Researcher: The surface this nanobody covers is mostly beta strands, with a few loop residues, on an Actinomycetes LtfC/p132/Gp6 beta-sandwich domain-containing protein.

The target is: MTDIRRPTPTGNLNLPTVGDFTVSYEFSDGSDFPSAAELYFLIGRASGPQTRWDFTINGGVATLKIESEAVAQVKPQTPFWLMLGDLSTSPSTELEILTGRVKKVNANG

The starting nanobody is: QVQLQESGGGLVQAGGSLRLSCTTSGFTDNNYSLSWFRQAPGEEREFVGEILALFGLTRYADSVKGRFTISRDNAKNTFYLQMNSLKTEDTAVYYCARPRTSFSPDYSPEDYDPWGQGTQVTVSS

Modelled complex:
Amino acid sequence: MTDIRRPTPTGNLNLPTVGDFTVSYEFSDGSDFPSAAELYFLIGRASGPQTRWDFTINGGVATLKIESEAVAQVKPQTPFWLMLGDLSTSPSTELEILTGRVKKVNANG
Amino acid sequence: QVQLQESGGGLVQAGGSLRLSCTTSGFTDNNYSLSWFRQAPGEEREFVGEILALFGLTRYADSVKGRFTISRDNAKNTFYLQMNSLKTEDTAVYYCARPRTSFSPDYSPEDYDPWGQGTQVTVSS
């Protein structure tokens, strides 16, 4: 099976220059996240140290809040991945949902 | 050759509901995001919400969270914005747009191409 016909979608992770970062995701059909699911950002070059920001999953909603001090440590243009993992499989599966670069935005952005 | 067309706008009373459609053409795959924006007269465009089409994950601006939902039809050519509990502040021209890099938008309009032509939503008190 050849499953490399499409690259992982790319985009920006918009982080405020000041203040906390919050984001929530939910499935459009109202489904719960898979049992033993995790959703998280990996931030940093794959070849070096990475910061991991985990969502809190409650049923169909995954929510993330990162305090301003931690947000401030992430530099512009840092690569990131949004990952969906399913720990109930053996071996566990992990999907790259999205990848790209951090963009710093002003408070109103 | 990729094109987006909004429809479903109109006049509705506060507290009411409305469903907008964004019909897509010229798309050759399903690994893109689609975002809804809105613009009131004299204001900058405001992010409303997005869907990662391949995965069905959605997120919303705080001002509409819990009231608006984004979905996609089974034929995969049409995206919907269901707007419930409408407020006068929701009055705007609503646009659908595709991000240039196929990921969830960062609120910068320059990162989107193409845009639909817009559909007017007017919420009366």
């Amino acid at each position: 099976m050849t499953d490399i016909r499409r690259p992982t979608p790319t985009g920006n992770l918009n982080l405020p220059t000041v203040g906390d970062f919050t984001v929530s995701y939910e499935f459009s059909d109202g489904s719960d996240f898979p049992s033993a699911a995790e959703l998280y950002f990996l931030i940093g070059r794959a070849s070096g140290p990475q910061t991991r920001w985990d969502f809190t999953i409650n049923g169909g909603v995954a929510t993330l809040k990162i305090e301003s001090e931690a947000v401030a440590q992430v530099k512009p243009q840092t690569p990131f991945w949004l990952m969906l993992g399913d720990l109930s499989t053996s071996p566990s599966t992990e999907l790259e949902i999205l990848t790209g670069r951090v963009k710093k935005v002003n408070a109103n952005g | 050759q990729v094109q987006l067309q909004e429809s479903g706008g109109g006049l509705v009373q506060a507290g009411g509901s409305l469903r907008l459609s964004c019909t897509t053409s010229g798309f050759t795959d399903n690994n893109y995001s689609l975002s809804w924006f809105r613009q009131a007269p004299g204001e900058e465009r405001e992010f409303v919400g997005e869907i990662l089409a391949l995965f069905g994950l959605t997120r919303y601006a705080d001002s509409v969270k819990g009231r608006f939902t984004i979905s996609r039809d089974n034929a995969k050519n049409t995206f919907y914005l269901q707007m419930n509990s409408l407020k006068t502040e929701d009055t705007a021209v609503y646009y659908c747009a595709r991000p240039r890099t196929s990921f969830s938008p960062d609120y910068s309009p320059e990162d989107y191409d193409p845009w639909g032509q817009g559909t007017q939503v007017t919420v009366s008190s």

Modeller: Every structure and outcome here is computed, and none comes from a binding experiment. Numbering runs sequentially along each chain, without an antibody scheme. Replacements are always in the binder, and each mutant is compared with the parent, the best design so far.

Researcher: What does lysine in place of Gly56 do?

Modeller: This CDR2 glycine hydrogen-bonds, backbone to backbone, with target Ser28. Predicted binding is about the same, so the parent stays. The pose shifts but the bond survives, probably because it needs no particular side chain.

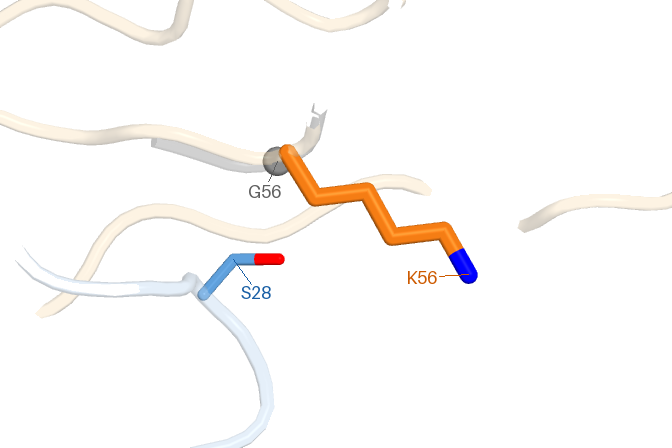
Lysine in place of Gly56 beside target Ser28, with the old residue gray, the new orange and the target blue. The close-ups each come from a single predicted structure, whose polar contacts are dashed; the discussion ignores those that don't recur across predictions.

Researcher: And glycine in place of Thr101, in CDR3?

Modeller: The threonine only grazes target Thr10. The replacement is predicted to leave binding much as it is. Glycine makes no lasting contact, suggesting that the original one contributes little.

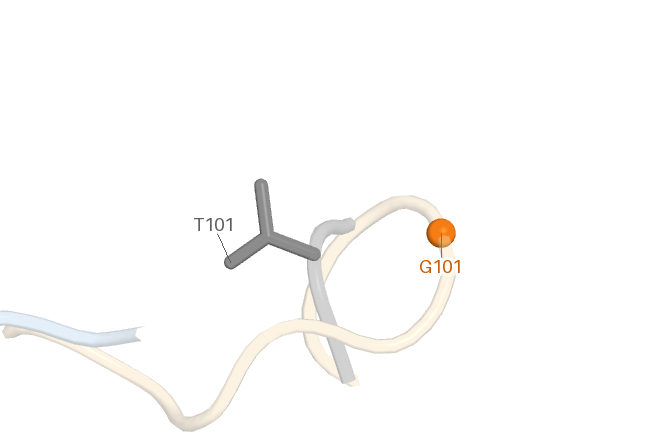
Glycine in place of Thr101, with the old binder overlaid on the new pose.

Researcher: Phenylalanine in place of Leu57?

Modeller: This CDR2 leucine nestles against target Tyr25, Phe27, Phe33 and Ile97. Phenylalanine is predicted to impair binding severely. No reliable pose emerges; perhaps the ring is too bulky for this hydrophobic patch.

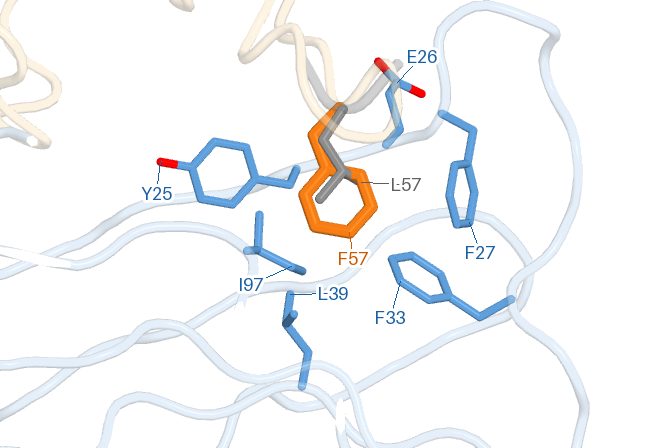
Phenylalanine in place of Leu57, among target Tyr25, Phe27, Phe33 and Ile97.

Researcher: What about tyrosine in place of Phe55?

Modeller: The phenylalanine, also in CDR2, rests on target Ile97. Tyrosine is predicted to improve binding, and this mutant becomes the parent. The ring now meets target Leu95 as well, so broader packing may explain the gain.

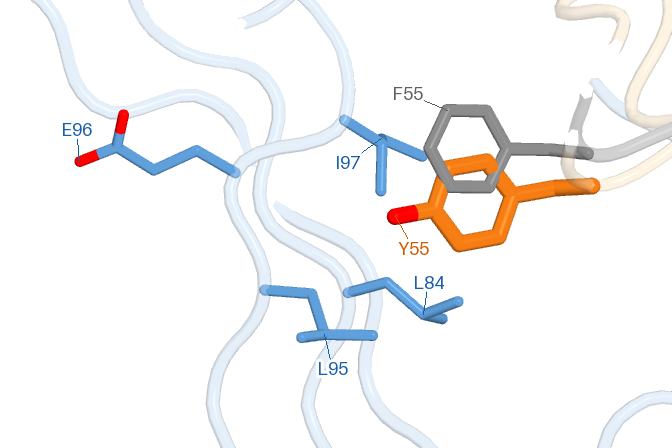
Tyrosine in place of Phe55, near target Leu95 and Ile97.

Researcher: Valine in place of Gly56?

Modeller: In this parent, the glycine backbone hydrogen-bonds to both the backbone and side chain of target Ser28. Valine is predicted to impair binding greatly, leaving the pose uncertain. Since lysine is tolerated in the starting design, the likely trouble is valine's branching next to the backbone, which restricts the loop's shape.

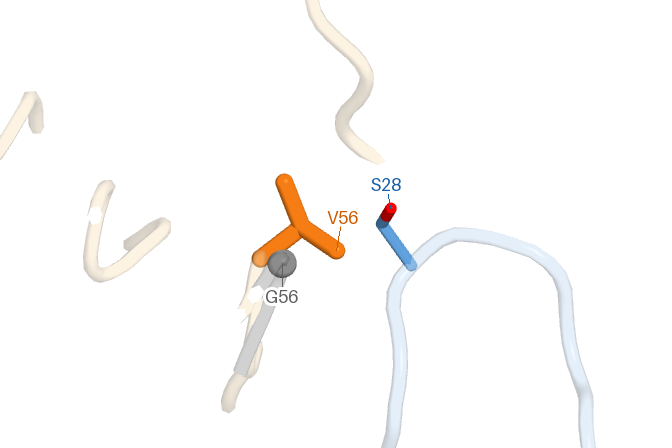
Valine in place of Gly56, beside target Ser28.

Researcher: How does isoleucine in place of Glu50 fare?

Modeller: This CDR2 glutamate brushes target Tyr25 and Leu98. Replacing it is predicted to impair binding. Isoleucine finds no stable partner and the pose shifts. Binder Gly56 loses a hydrogen bond to target Ser28, while new contacts include a salt bridge from binder Glu110 to target Lys103. That mixed exchange does not clearly explain the result.

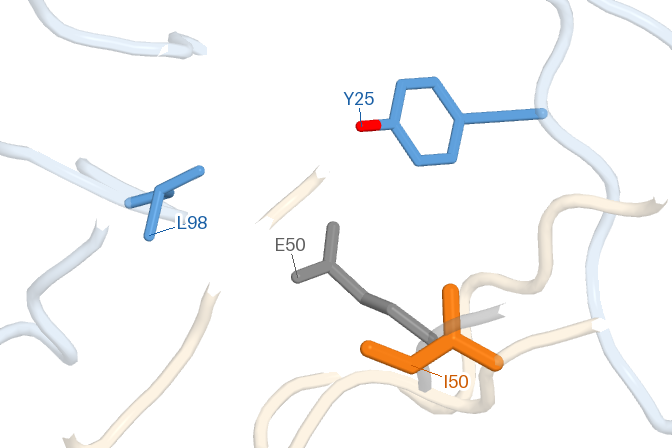
Isoleucine in place of Glu50, near target Tyr25 and Leu98.

Researcher: Alanine in place of Ser33, together with aspartate in place of Leu57?

Modeller: The CDR1 serine hydrogen-bonds to the backbone of target Thr10, and the leucine lies against target Tyr25, Glu26, Phe27 and Phe33. The pair is predicted to impair binding sharply, with no dependable pose. Burying a charge among aromatic rings is a plausible cause, but the two effects cannot be separated.

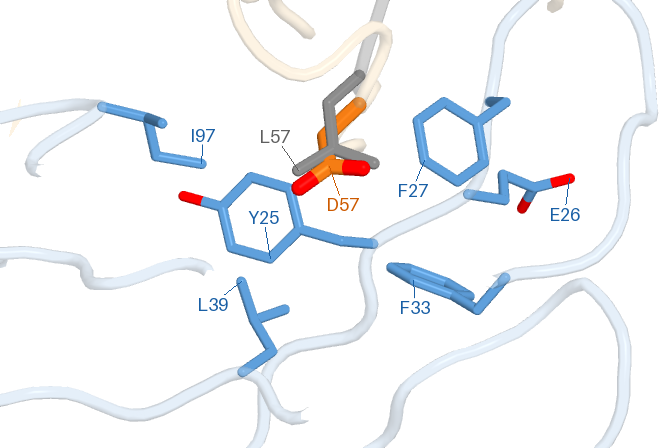
Aspartate in place of Leu57, overlaid on the earlier pose near target Tyr25, Phe27 and Phe33.

Researcher: Isoleucine in place of Thr58, with tyrosine in place of Pro105?

Modeller: The CDR2 threonine touches target Ser28 and bonds to the backbone of target Glu26 through both its backbone and its hydroxyl. The CDR3 proline has no regular partner. Together the replacements are predicted to impair binding. Tyrosine reaches target Asn14, but the hydroxyl bond disappears, as does a bond from binder Gly56 to target Ser28. Those losses may outweigh the gain.

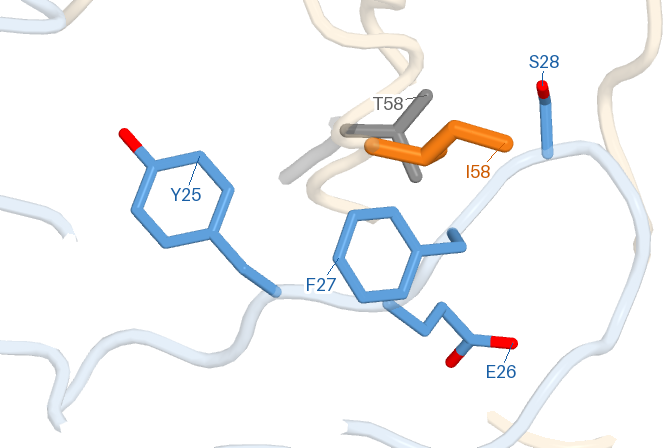
Isoleucine in place of Thr58, alongside target Glu26 and Ser28.

Researcher: And phenylalanine in place of Leu57, now that the parent carries Tyr55?

Modeller: The leucine still sits on the target's aromatic patch. Again phenylalanine is predicted to impair binding severely, and the pose is unresolved. The neighbouring tyrosine apparently makes no extra room.

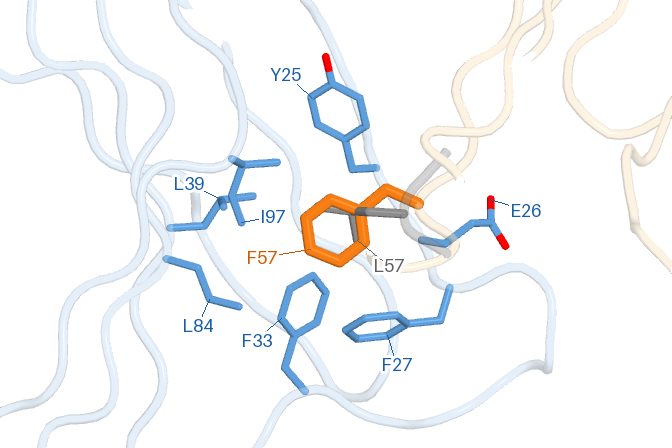
Phenylalanine in place of Leu57, among target Tyr25, Phe27, Phe33 and Leu84.

Researcher: Arginine in place of Thr58, with serine in place of Pro105?

Modeller: The threonine holds the backbone of target Glu26, while the proline is unengaged. This combination is predicted to impair binding greatly. In a shifted pose, arginine forms a salt bridge with target Asp29, and serine bonds to the backbone of target Asn14 and touches Phe21. Yet the same hydroxyl and Gly56 bonds vanish as with isoleucine, and they may matter more than the additions.

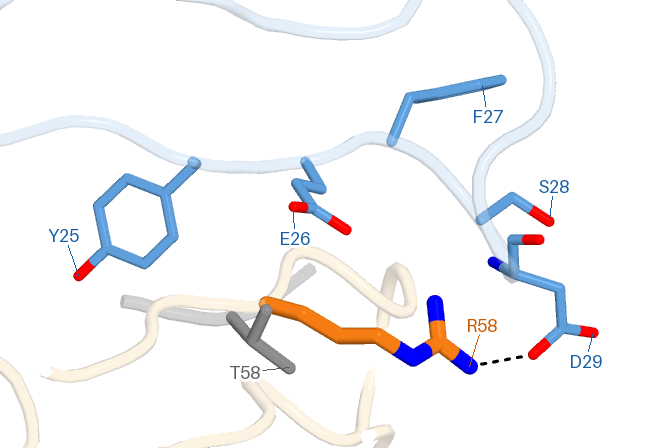
Arginine in place of Thr58, near target Glu26, Ser28 and Asp29.

Researcher: Methionine in place of Tyr32, again with serine in place of Pro105?

Modeller: The CDR1 tyrosine skims target Pro9, and the proline holds nothing. Predicted binding hardly changes. Methionine makes no lasting contact and serine only grazes target Lys103. Binder Leu54 gains target Ile97, while binder Gly56 again loses a bond. This points to the Thr58 replacement as the previous mutant's problem, without proving it.

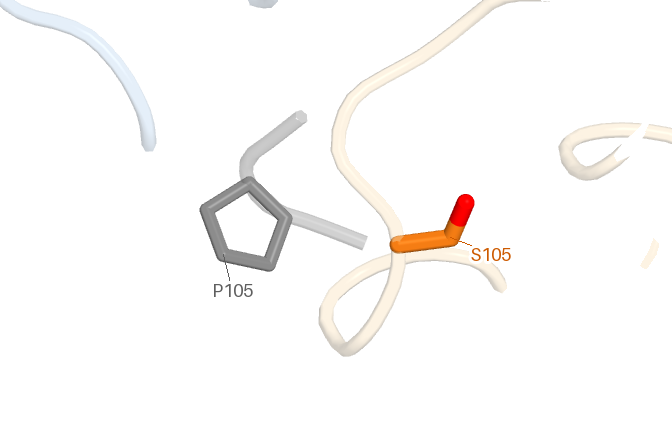
Serine in place of Pro105, with the old binder overlaid on the new pose.

Researcher: Methionine in place of Leu57, plus serine in place of Asp106?

Modeller: The leucine occupies the aromatic patch, and the CDR3 aspartate has no settled contact. The pair is predicted to impair binding. The pose moves, with methionine keeping the aromatic contacts and reaching target Leu39 and Ile97, and serine brushing target Asn14. Flexible methionine may fit less snugly, though either replacement could be responsible.

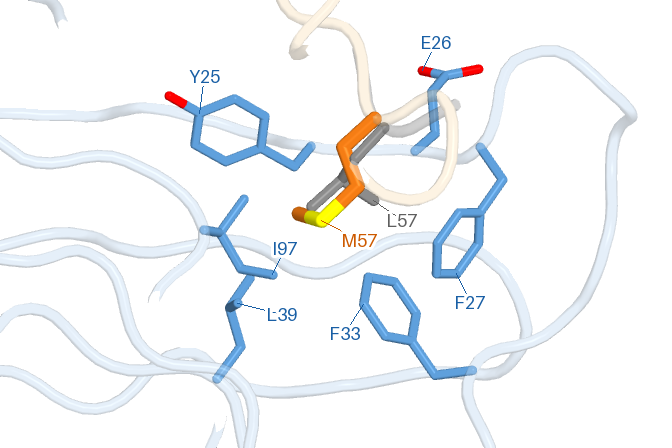
Methionine in place of Leu57, among target Tyr25, Phe27, Phe33 and Leu39.

Researcher: Glycine in place of Asp29, with alanine in place of Pro105?

Modeller: This aspartate, in the binder's CDR1, forms a salt bridge with target Arg6; the proline lacks a partner. These replacements are predicted to impair binding. The bridge goes, the pose shifts, and alanine only just reaches target Asn14. The lost charge pair may contribute, but its effect is not isolated.

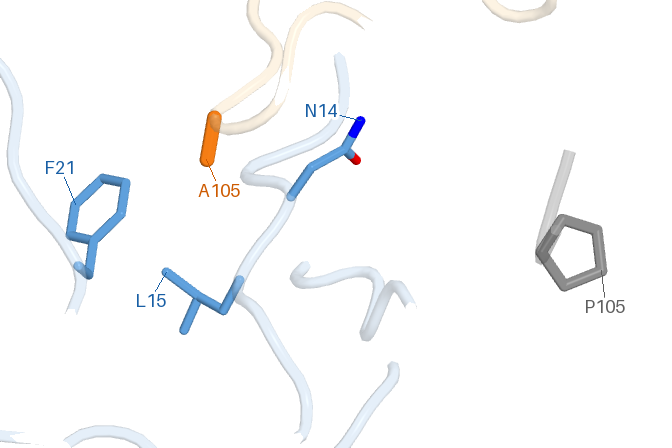
Alanine in place of Pro105 near target Asn14 and Phe21, with the old binder overlaid on the new pose.

Researcher: What does aspartate in place of Tyr55 do?

Modeller: The tyrosine covers target Leu95 and Ile97. Aspartate is predicted to impair binding heavily, and no trustworthy pose remains. Both phenylalanine and tyrosine fit here, so this nonpolar surface seems to prefer a ring to a short, charged group.

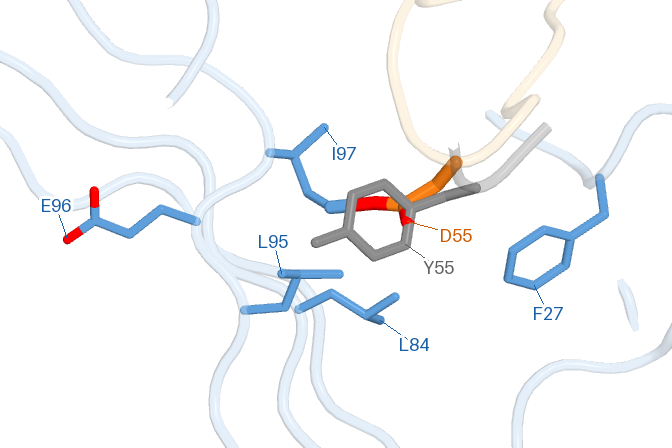
Aspartate in place of Tyr55, near target Leu95 and Ile97.

Researcher: Glutamate in place of Leu52?

Modeller: This CDR2 leucine leans on target Ile97 and Leu98. The replacement is predicted to impair binding drastically. The binder has no convincing placement, probably because those side chains cannot compensate a carboxylate for the water it sheds.

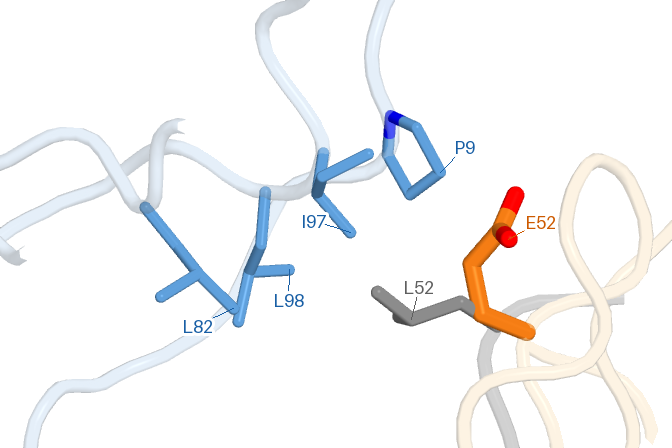
Glutamate in place of Leu52, near target Ile97 and Leu98.

Researcher: Isoleucine in place of Pro105, with aspartate in place of Ser108?

Modeller: Neither original CDR3 residue consistently touches the target. The pair is predicted to improve binding, and both carry forward in the new parent. The pose shifts, and isoleucine pairs its backbone with target Asn12 and Asn14 while packing against target Leu13, Phe41 and Leu98. Aspartate forms a salt bridge with target Lys103 and touches target Val105. Nearby, binder Ser102 and Ser104 gain hydrogen bonds to target Thr10 and Asn14, respectively.

Proline lacks a backbone NH, so replacing it may let CDR3 pair like a strand. Tyrosine, serine and alanine do not produce that pairing, which suggests that isoleucine's shape, the new salt bridge or both are also needed.

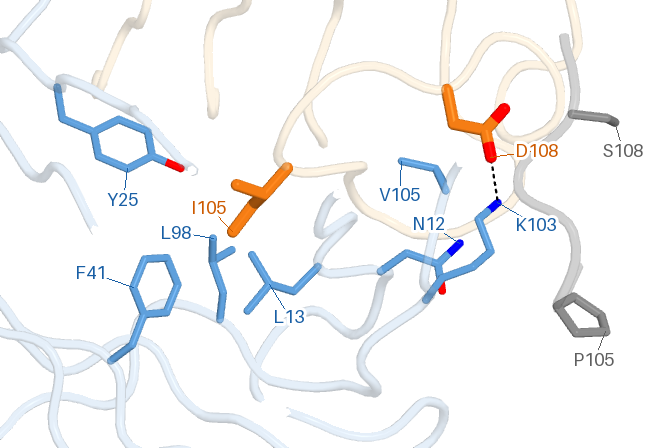
Isoleucine in place of Pro105 and aspartate in place of Ser108 near target Leu13, Phe41 and Lys103, with the old binder overlaid on the new pose.

Researcher: Glycine in place of Asp106?

Modeller: The aspartate now lies against target Phe21, and its backbone bonds to target Asn14. Glycine is predicted to improve binding, making this mutant the parent. It only grazes those residues, and binder Asp29 loses its bridge to target Arg6, so contacts do not explain the gain. Glycine might ease strain in the repositioned loop.

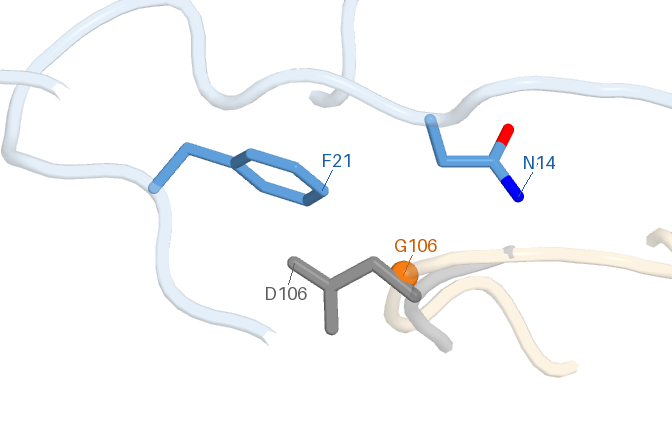
Glycine in place of Asp106, near target Asn14 and Phe21.

Researcher: And glycine in place of Thr101 in this parent?

Modeller: Here the threonine rests on target Gly11. Binding is predicted to stay about level, so the parent is kept. Glycine merely brushes target Thr10, and again the side chain seems dispensable.

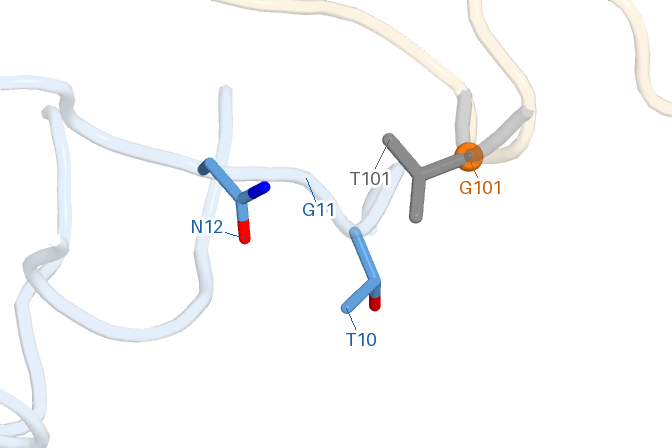
Glycine in place of Thr101, near target Thr10, Gly11 and Asn12.

Researcher: Which design is best overall?

Modeller: The one with tyrosine in place of Phe55, isoleucine in place of Pro105, glycine in place of Asp106 and aspartate in place of Ser108. Together these are predicted to improve binding greatly over the start, with a confidently modelled interface.

Its sequence is: QVQLQESGGGLVQAGGSLRLSCTTSGFTDNNYSLSWFRQAPGEEREFVGEILALYGLTRYADSVKGRFTISRDNAKNTFYLQMNSLKTEDTAVYYCARPRTSFSIGYDPEDYDPWGQGTQVTVSS

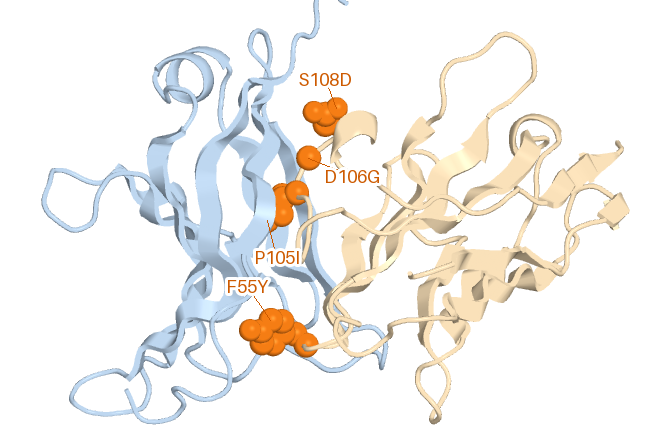
The final complex, with the target pale blue, the binder pale orange and side chains that differ from the start as orange spheres.

Researcher: What does this target want from a binder?

Modeller: The predictions favor backbone pairing by both CDR2 and CDR3, with hydrophobic packing alongside. In CDR2, that means leucines at 52 and 57, tyrosine at 55 over target Ile97, and Gly56 and Thr58 bonding to target Ser28 and Glu26. In CDR3, Phe103 lies on the target around Pro9, Phe80 and Leu98, and the favored combination is isoleucine at 105 against target Leu13 and Phe41, glycine at 106, and aspartate at 108 facing target Lys103.

They disfavor acidic side chains at binder positions 52 and 55, phenylalanine at 57, valine at 56 and isoleucine at 50. Less certainly, the paired replacements argue against aspartate or methionine at 57 and against giving up the hydroxyl of Thr58.